The target is a polymerase nucleotidyl transferase domain-containing protein from the Terrabacteria group.

Target sequence: MDPIVGDRLEEVAALCRAANIRRLDLFGSAALGTVDPETSDLDYVVDLGEYEPGVAMRYLRFAEALGTLFGRAVDLGTVPSIKDPTFKAEVDRTSRRIFGEQ

Starting binder: SDLVEELRKILKVIKRAAEGGDPSLVRELFQIVAEIMDEQKVSPKMKKKFQKLVKAMDSDDDSEKANDKAIEALEAFIEALA

Folding the sequences together gives this model.
Amino acid sequence: MDPIVGDRLEEVAALCRAANIRRLDLFGSAALGTVDPETSDLDYVVDLGEYEPGVAMRYLRFAEALGTLFGRAVDLGTVPSIKDPTFKAEVDRTSRRIFGEQ
Amino acid sequence: SDLVEELRKILKVIKRAAEGGDPSLVRELFQIVAEIMDEQKVSPKMKKKFQKLVKAMDSDDDSEKANDKAIEALEAFIEALA
């Protein structure tokens, strides 16, 4: 795991608790420890739990909070959206749970 | 400019959700766009593009084609704002 994320796991957990996130996974270059400081986004998959009214606002606020924490663009997929085969293959190959139960 | 940036962030999220087949999230995100637009005063110059966007978002159809139309309308509106 790249130190850019690994050094801030407690802060990430605090954001997850504040947003009532069920689980959060890191994948791609940040999970592999190969972040390019100039070009790489931080790639996440979030499990928002049950989709109830207000879920989209909760998702947007959480994405904004992560981007503010890291000072860079984050790419935040949802559990239903990982059905694309290319995206799923990368997630399956590289993902690491950083918040919530395994 | 702040509005344009906010709408571009939401558009990126909508596209990700639509690409992955998460239509209920797409619908909820368009409701957020509608709320933002209700709070804005639309200039006369922008009124026609705004009406097209509202019509596209107002559909009860959450099919891939209907969502693609709403995405295109939002893109066109953001381009006109910039």
């Amino acid at each position: 795991m790249d130190p850019i994320v690994g050094d801030r796991l407690e802060e990430v957990a605090a954001l997850c608790r504040a947003a009532n996130i069920r689980r959060l996974d890191l994948f791609g270059s940040a999970a592999l420890g190969t972040v390019d400081p100039e070009t790489s986004d931080l790639d996440y998959v979030v499990d928002l739990g049950e989709y109830e009214p207000g879920v989209a606002m909760r998702y947007l606020r959480f994405a904004e909070a992560l981007g503010t924490l890291f000072g860079r663009a984050v790419d935040l997929g949802t559990v239903p959206s990982i059905k694309d085969p290319t995206f799923k293959a990368e997630v399956d190959r590289t993902s690491r749970r950083i918040f919530g139960e395994q | 400019s702040d509005l344009v940036e906010e709408l571009r962030k939401i558009l990126k999220v909508i596209k990700r959700a639509a690409e992955g087949g998460d239509p209920s999230l797409v619908r909820e995100l368009f409701q957020i766009v509608a709320e933002i637009m209700d709070e804005q005063k639309v200039s006369p110059k922008m009124k026609k593009k705004f009406q097209k966007l509202v019509k596209a978002m107002d559909s009860d159809d959450d099919s891939e084609k209907a969502n693609d139309k709403a995405i295109e309308a939002l893109e066109a509106f953001i381009e006109a704002l910039a």

All structures and binding outcomes here are computed predictions, not measurements.

## Variant 1: I32L

With the starting binder as the reference, what does I32L in helix 2 do?

Prediction: The modelled interface improves, and this variant becomes the reference. Isoleucine touches target A56, M57 and L60, while leucine keeps only A56 and M57. Elsewhere, binder S24 gains target Y51 and binder L25 loses target A56, so the benefit may come from how the helix settles.

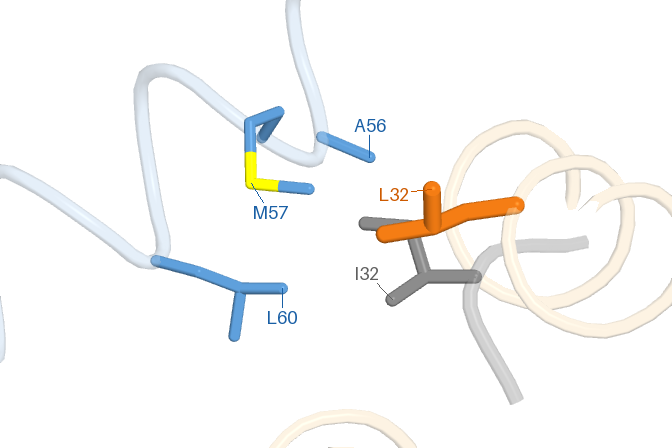
I32L beside target A56, M57 and L60, with the old side chain gray, the new one orange and target residues blue. These views use one predicted model apiece and draw its polar contacts as dashes; the description keeps to bonds found in a majority of the models.

## Variant 2: G20H

What happens with G20H, in the loop after the binder's first helix?

Prediction: Computed binding is about the same, and the reference stays. Glycine grazes target S81, whereas histidine rests against S81 and F87. The added contact brings no evident benefit.

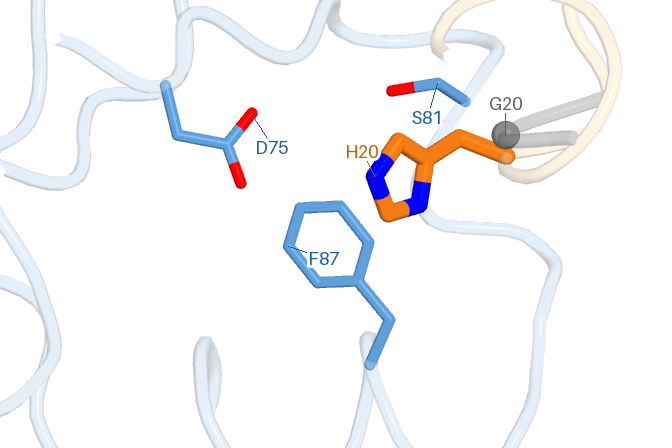
G20H with target D75, S81 and F87.

## Variant 3: G20T and E28F

How does G20T in the loop fare alongside E28F in helix 2?

Prediction: The variant ranks level with the reference, and neither edit is kept. Threonine, like glycine, only brushes target S81. Binder E28 touches target V55, and the aromatic ring replacing it also reaches Y51, E52 and P53, yet the pair gains nothing from this wider coverage.

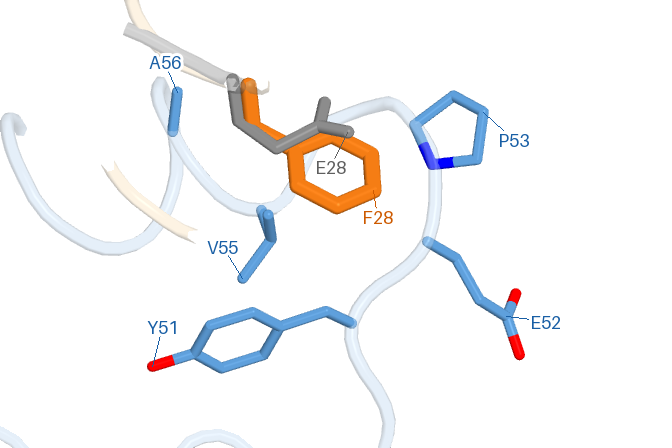
E28F with target Y51, E52, P53, V55 and A56.

## Variant 4: K9H and D22I

What follows from K9H in helix 1 and D22I in the loop?

Prediction: Computed binding goes down sharply, and both edits are dropped. In the reference, binder K9 hardly reaches target E64, while binder D22 hydrogen-bonds to target Y51 and T78 and lies against P80 and S81. The variant cannot be placed reliably. Isoleucine's inability to form those bonds is a plausible cause, though K9H may contribute.

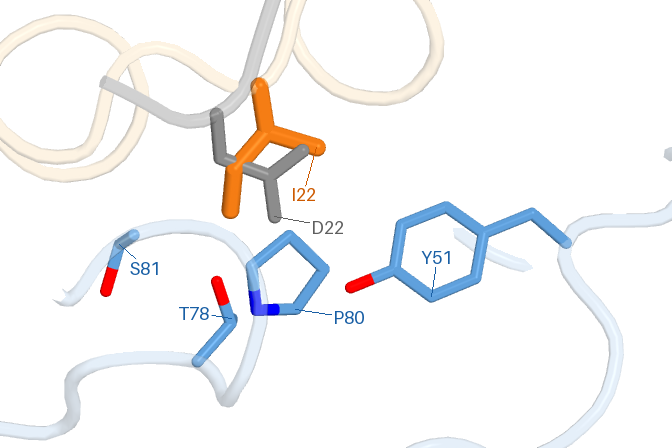
D22I with target Y51, T78, P80 and S81.

## Variant 5: K9H and D22M

And if K9H is paired with D22M?

Prediction: This variant ranks far worse than the reference and is discarded. Its position on the target is uncertain. Methionine is more flexible than isoleucine but also lacks the carboxylate that bonds to target Y51 and T78. Since both variants carry K9H, neither isolates position 22.

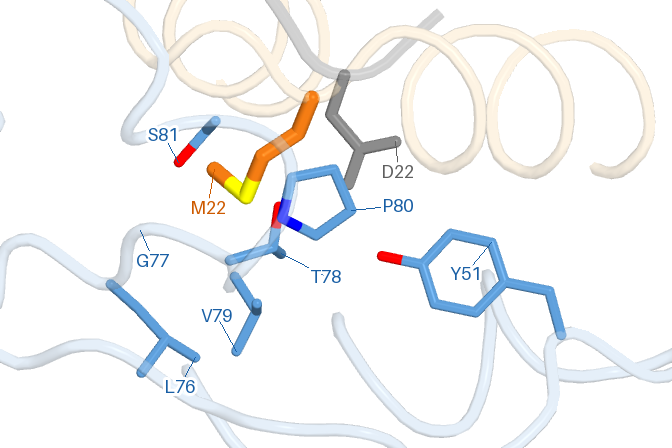
D22M, laid onto the reference pose, with target Y51 and L76 through S81.

## Variant 6: L29Y and L32R

What do L29Y and L32R, both in helix 2, do together?

Prediction: A much weaker binder is expected, so the reference stands. Binder L29 meets target A56 and L60, and binder L32 meets target A56 and M57. With both replaced, no dependable binding arrangement emerges. A bulky phenol and a positive charge probably suit this nonpolar patch poorly, but their effects cannot be separated here.

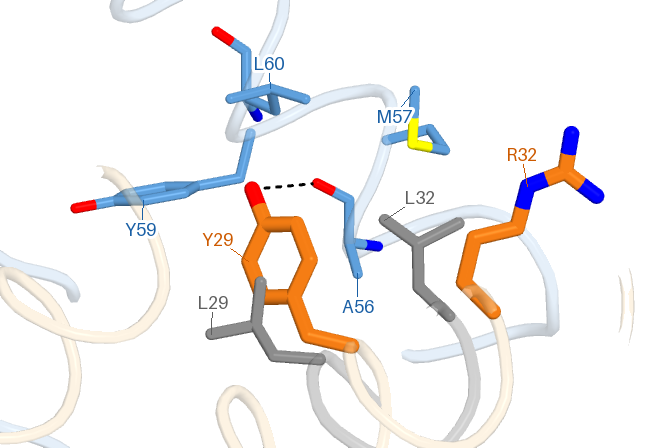
L29Y and L32R with target A56, M57, Y59 and L60.

## Variant 7: S24E and E28A

How does the design respond to S24E and E28A in helix 2?

Prediction: Computed binding goes up, and both edits join I32L in the reference. Binder position 24 lies against target Y51 before and after. At position 28, glutamate's contact with target V55 shrinks to a light touch on V55 and A56. A longer side chain at 24 or a smaller, uncharged one at 28 could help; the contacts do not say which.

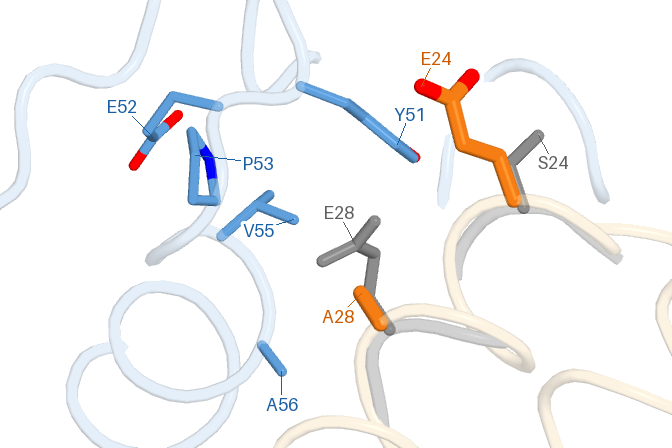
S24E and E28A with target Y51, E52, P53, V55 and A56.

## Variant 8: D22E

What does lengthening the loop's aspartate by one carbon, D22E, do?

Prediction: The modelled interface deteriorates greatly, and D22 stays. Glutamate still hydrogen-bonds to target T78 but gives up Y51 and P80, touching G77 and S81 instead. The salt bridge from binder R16 to target D75 also disappears. With the charge unchanged, side-chain length appears to be critical.

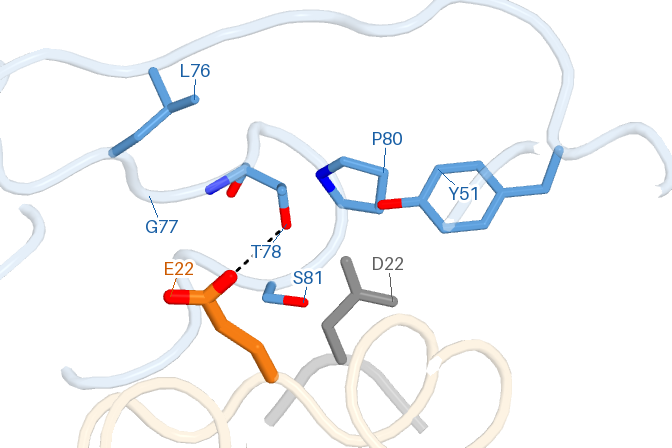
D22E with target Y51, G77, T78, P80 and S81.

## Variant 9: R16P

What is the effect of R16P in helix 1?

Prediction: The variant ranks worse and is not kept. Arginine forms a salt bridge with target D75, whereas proline makes no lasting contact. Losing the charge pair is a likely cost, and proline, which lacks a backbone amide hydrogen, may also disturb the helix.

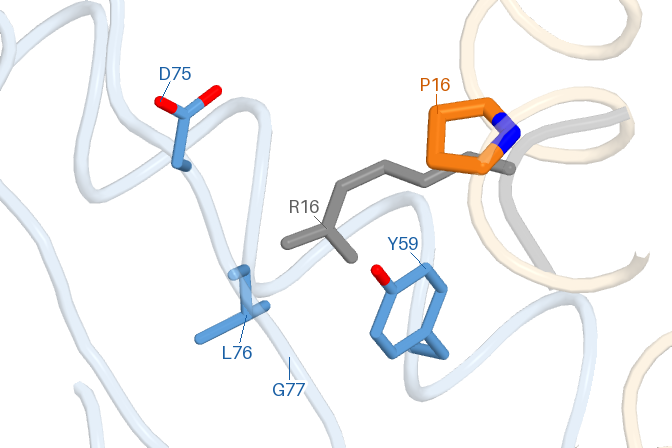
R16P with target Y59, D75, L76 and G77.

## Variant 10: G21V and E24N

Where do G21V in the loop and E24N in helix 2 leave the design?

Prediction: It is expected to be a weaker binder, so the reference is unchanged. Glycine skims target P80 and S81, while valine meets K83 instead. Asparagine keeps glutamate's contact with target Y51. Valine may restrict a loop that benefits from glycine's flexibility, but the shorter side chain at 24 could also be responsible.

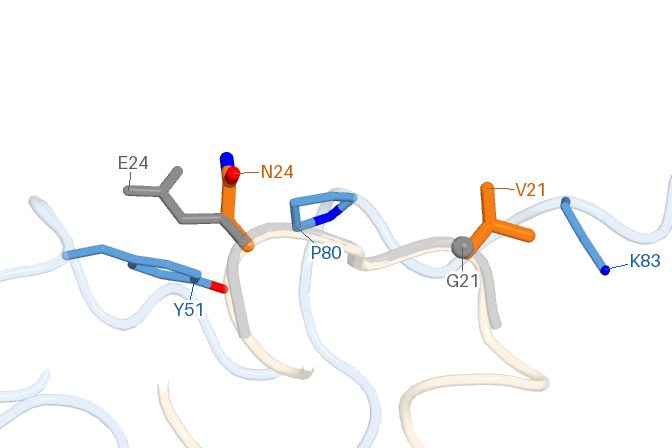
G21V and E24N with target Y51, P80 and K83.

## Variant 11: D22T

How does the loop edit D22T compare with the reference?

Prediction: Computed binding falls steeply, and the edit is rejected. Aspartate's hydrogen bonds to target Y51 and T78 and its contact with P80 give way to a contact with S81 alone. Polarity seems insufficient: threonine's branched, neutral side chain does not reproduce the carboxylate's bonds.

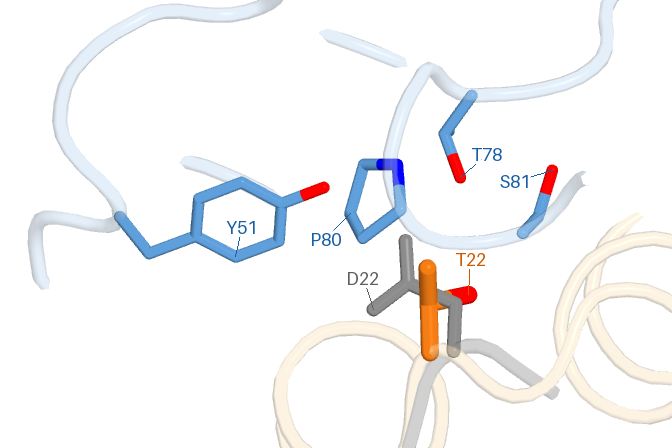
D22T with target Y51, T78, P80 and S81.

## Variant 12: E24M

What comes of E24M in helix 2?

Prediction: The modelled interface holds steady, and the reference keeps E24. Methionine leans on target Y51 as glutamate does, suggesting that this contact does not depend on a negative charge.

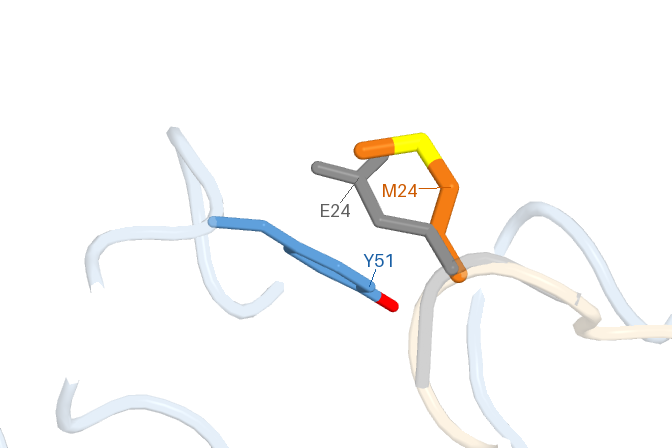
E24M with target Y51.

## Variant 13: R16K

What happens when R16K exchanges one basic residue for another in helix 1?

Prediction: The variant ranks about the same, and R16 remains. Lysine preserves the salt bridge to target D75. Set beside the proline result, this suggests that a positive charge on a helix-compatible residue is enough.

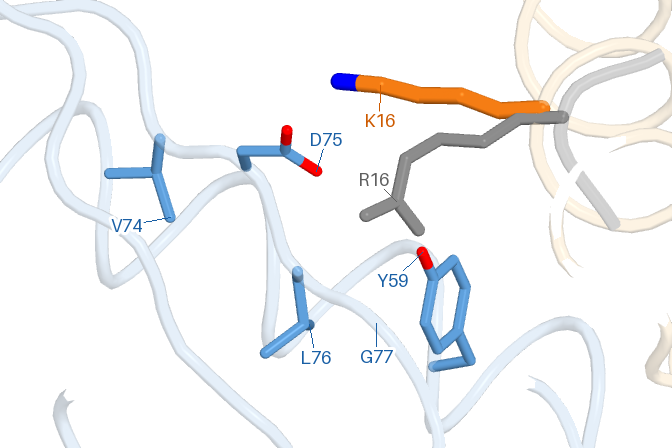
R16K with target Y59, V74, D75, L76 and G77.

## Variant 14: R16A and L25T

How do R16A in helix 1 and L25T in helix 2 fare together?

Prediction: A far weaker binder is expected, and neither edit is carried forward. In the reference, binder R16 pairs with target D75 and binder L25 sits against target Y59; the variant has no trustworthy placement. Alanine cannot form the salt bridge and threonine offers less nonpolar surface, so either or both may explain the loss.

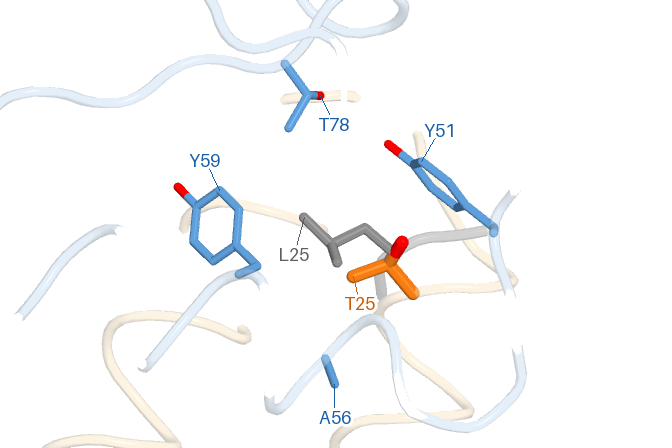
L25T, laid onto the reference pose, with target Y51, A56, Y59 and T78.

## Variant 15: L29Y

What does L29Y in helix 2 do by itself?

Prediction: The modelled interface deteriorates severely, and L29 is retained. Leucine nestles against target A56 and L60. Tyrosine touches target A56 and Y59 and hydrogen-bonds to the backbone of A56 and L60, while binder V13 loses target L60. The new bonds apparently cannot make up for disrupted nonpolar packing, which may also account for much of the loss in variant 6.

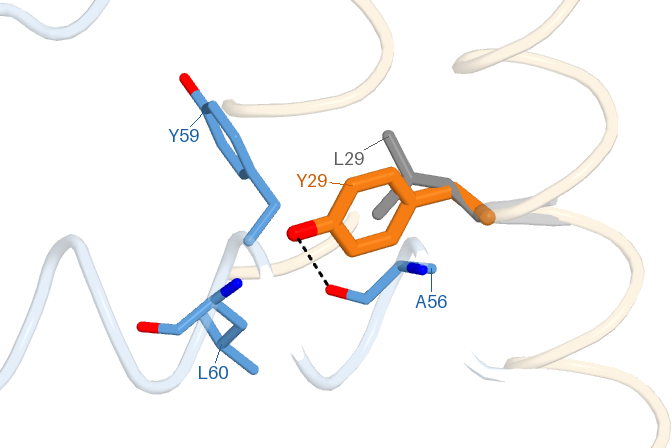
L29Y with target A56, Y59 and L60.

## Variant 16: N67V

What is the result of N67V in helix 4?

Prediction: Computed binding is essentially unchanged, and the reference stays. Neither asparagine nor valine makes a persistent contact with the target, which probably explains the indifference.

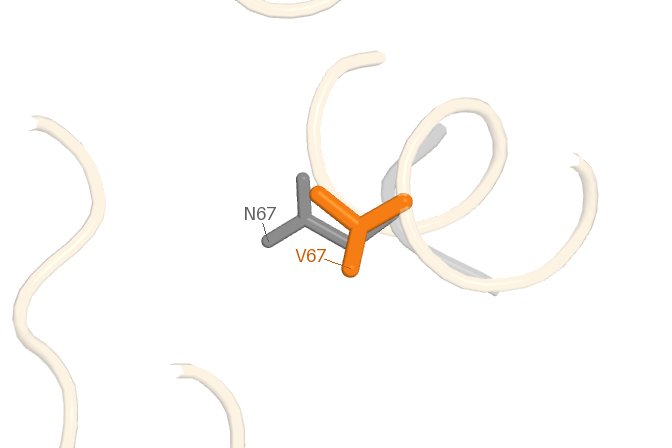
N67V, with no target residue close enough to be drawn.

## Variant 17: A17F

What is the effect of A17F in helix 1?

Prediction: The variant ranks better and becomes the reference. Alanine has no stable contact with the target, whereas phenylalanine reaches target Y59, G77, T78 and S81. The ring seems to fill unused space between the target helix carrying Y59 and the neighbouring strand.

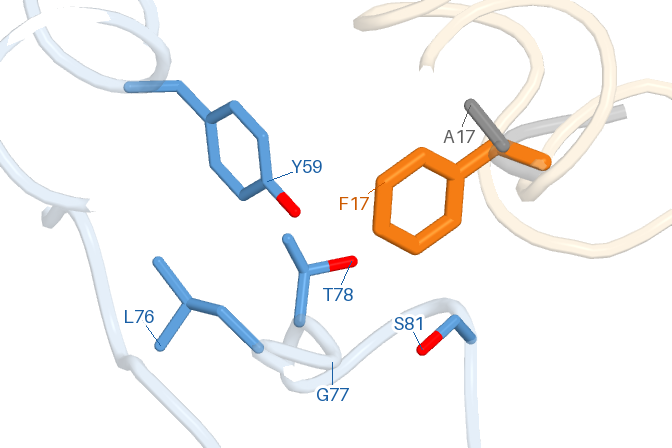
A17F with target Y59, L76, G77, T78 and S81.

## The resulting design

Variant 17 is the best overall. It carries A17F, S24E, E28A and I32L, ranks far better than the starting binder, and has a confidently predicted interface.

Final binder: SDLVEELRKILKVIKRFAEGGDPELVRALFQLVAEIMDEQKVSPKMKKKFQKLVKAMDSDDDSEKANDKAIEALEAFIEALA

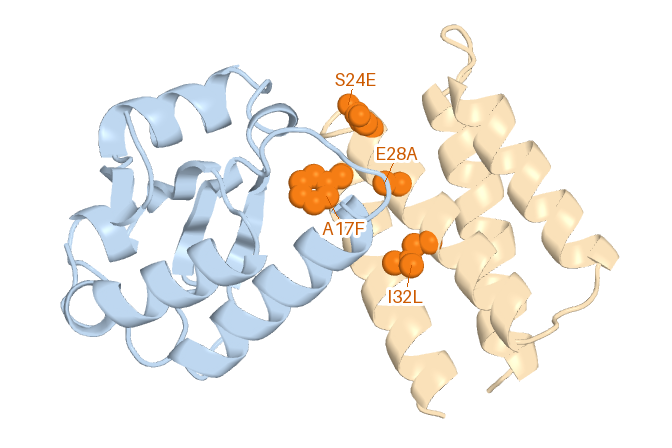
The whole final complex, with the target pale blue, the binder pale orange and side chains that differ from the start as orange spheres.

## What does this target want from a binder?

The predictions favor a nonpolar face against target A56, M57, Y59 and L60, supplied by binder I10, V13, L25, L29 and L32. Leucine is preferred to isoleucine at 32 and strongly preferred to tyrosine at 29. Phenylalanine at 17 extends this face toward target G77, T78 and S81.

Among polar contacts, they favor aspartate at binder position 22, bonded to target Y51 and T78, and arginine or lysine at 16, paired with target D75. In the final model, binder K9 also forms a salt bridge with target E64, and binder G21 makes a backbone hydrogen bond with target S81, though neither position is edited alone. Glutamate and methionine serve about equally at binder position 24, and alanine at 28 is supported only together with S24E. The edits tried at 20 and 67 show no benefit.

The predictions argue against glutamate or threonine at 22, proline at 16 and tyrosine at 29. They also disfavor the pairs K9H with D22I or D22M, L29Y with L32R, R16A with L25T, and G21V with E24N. Extra contact alone does not reliably raise computed binding: added bulk appears to help when it fills space beside the nonpolar core and leaves the existing polar anchors intact.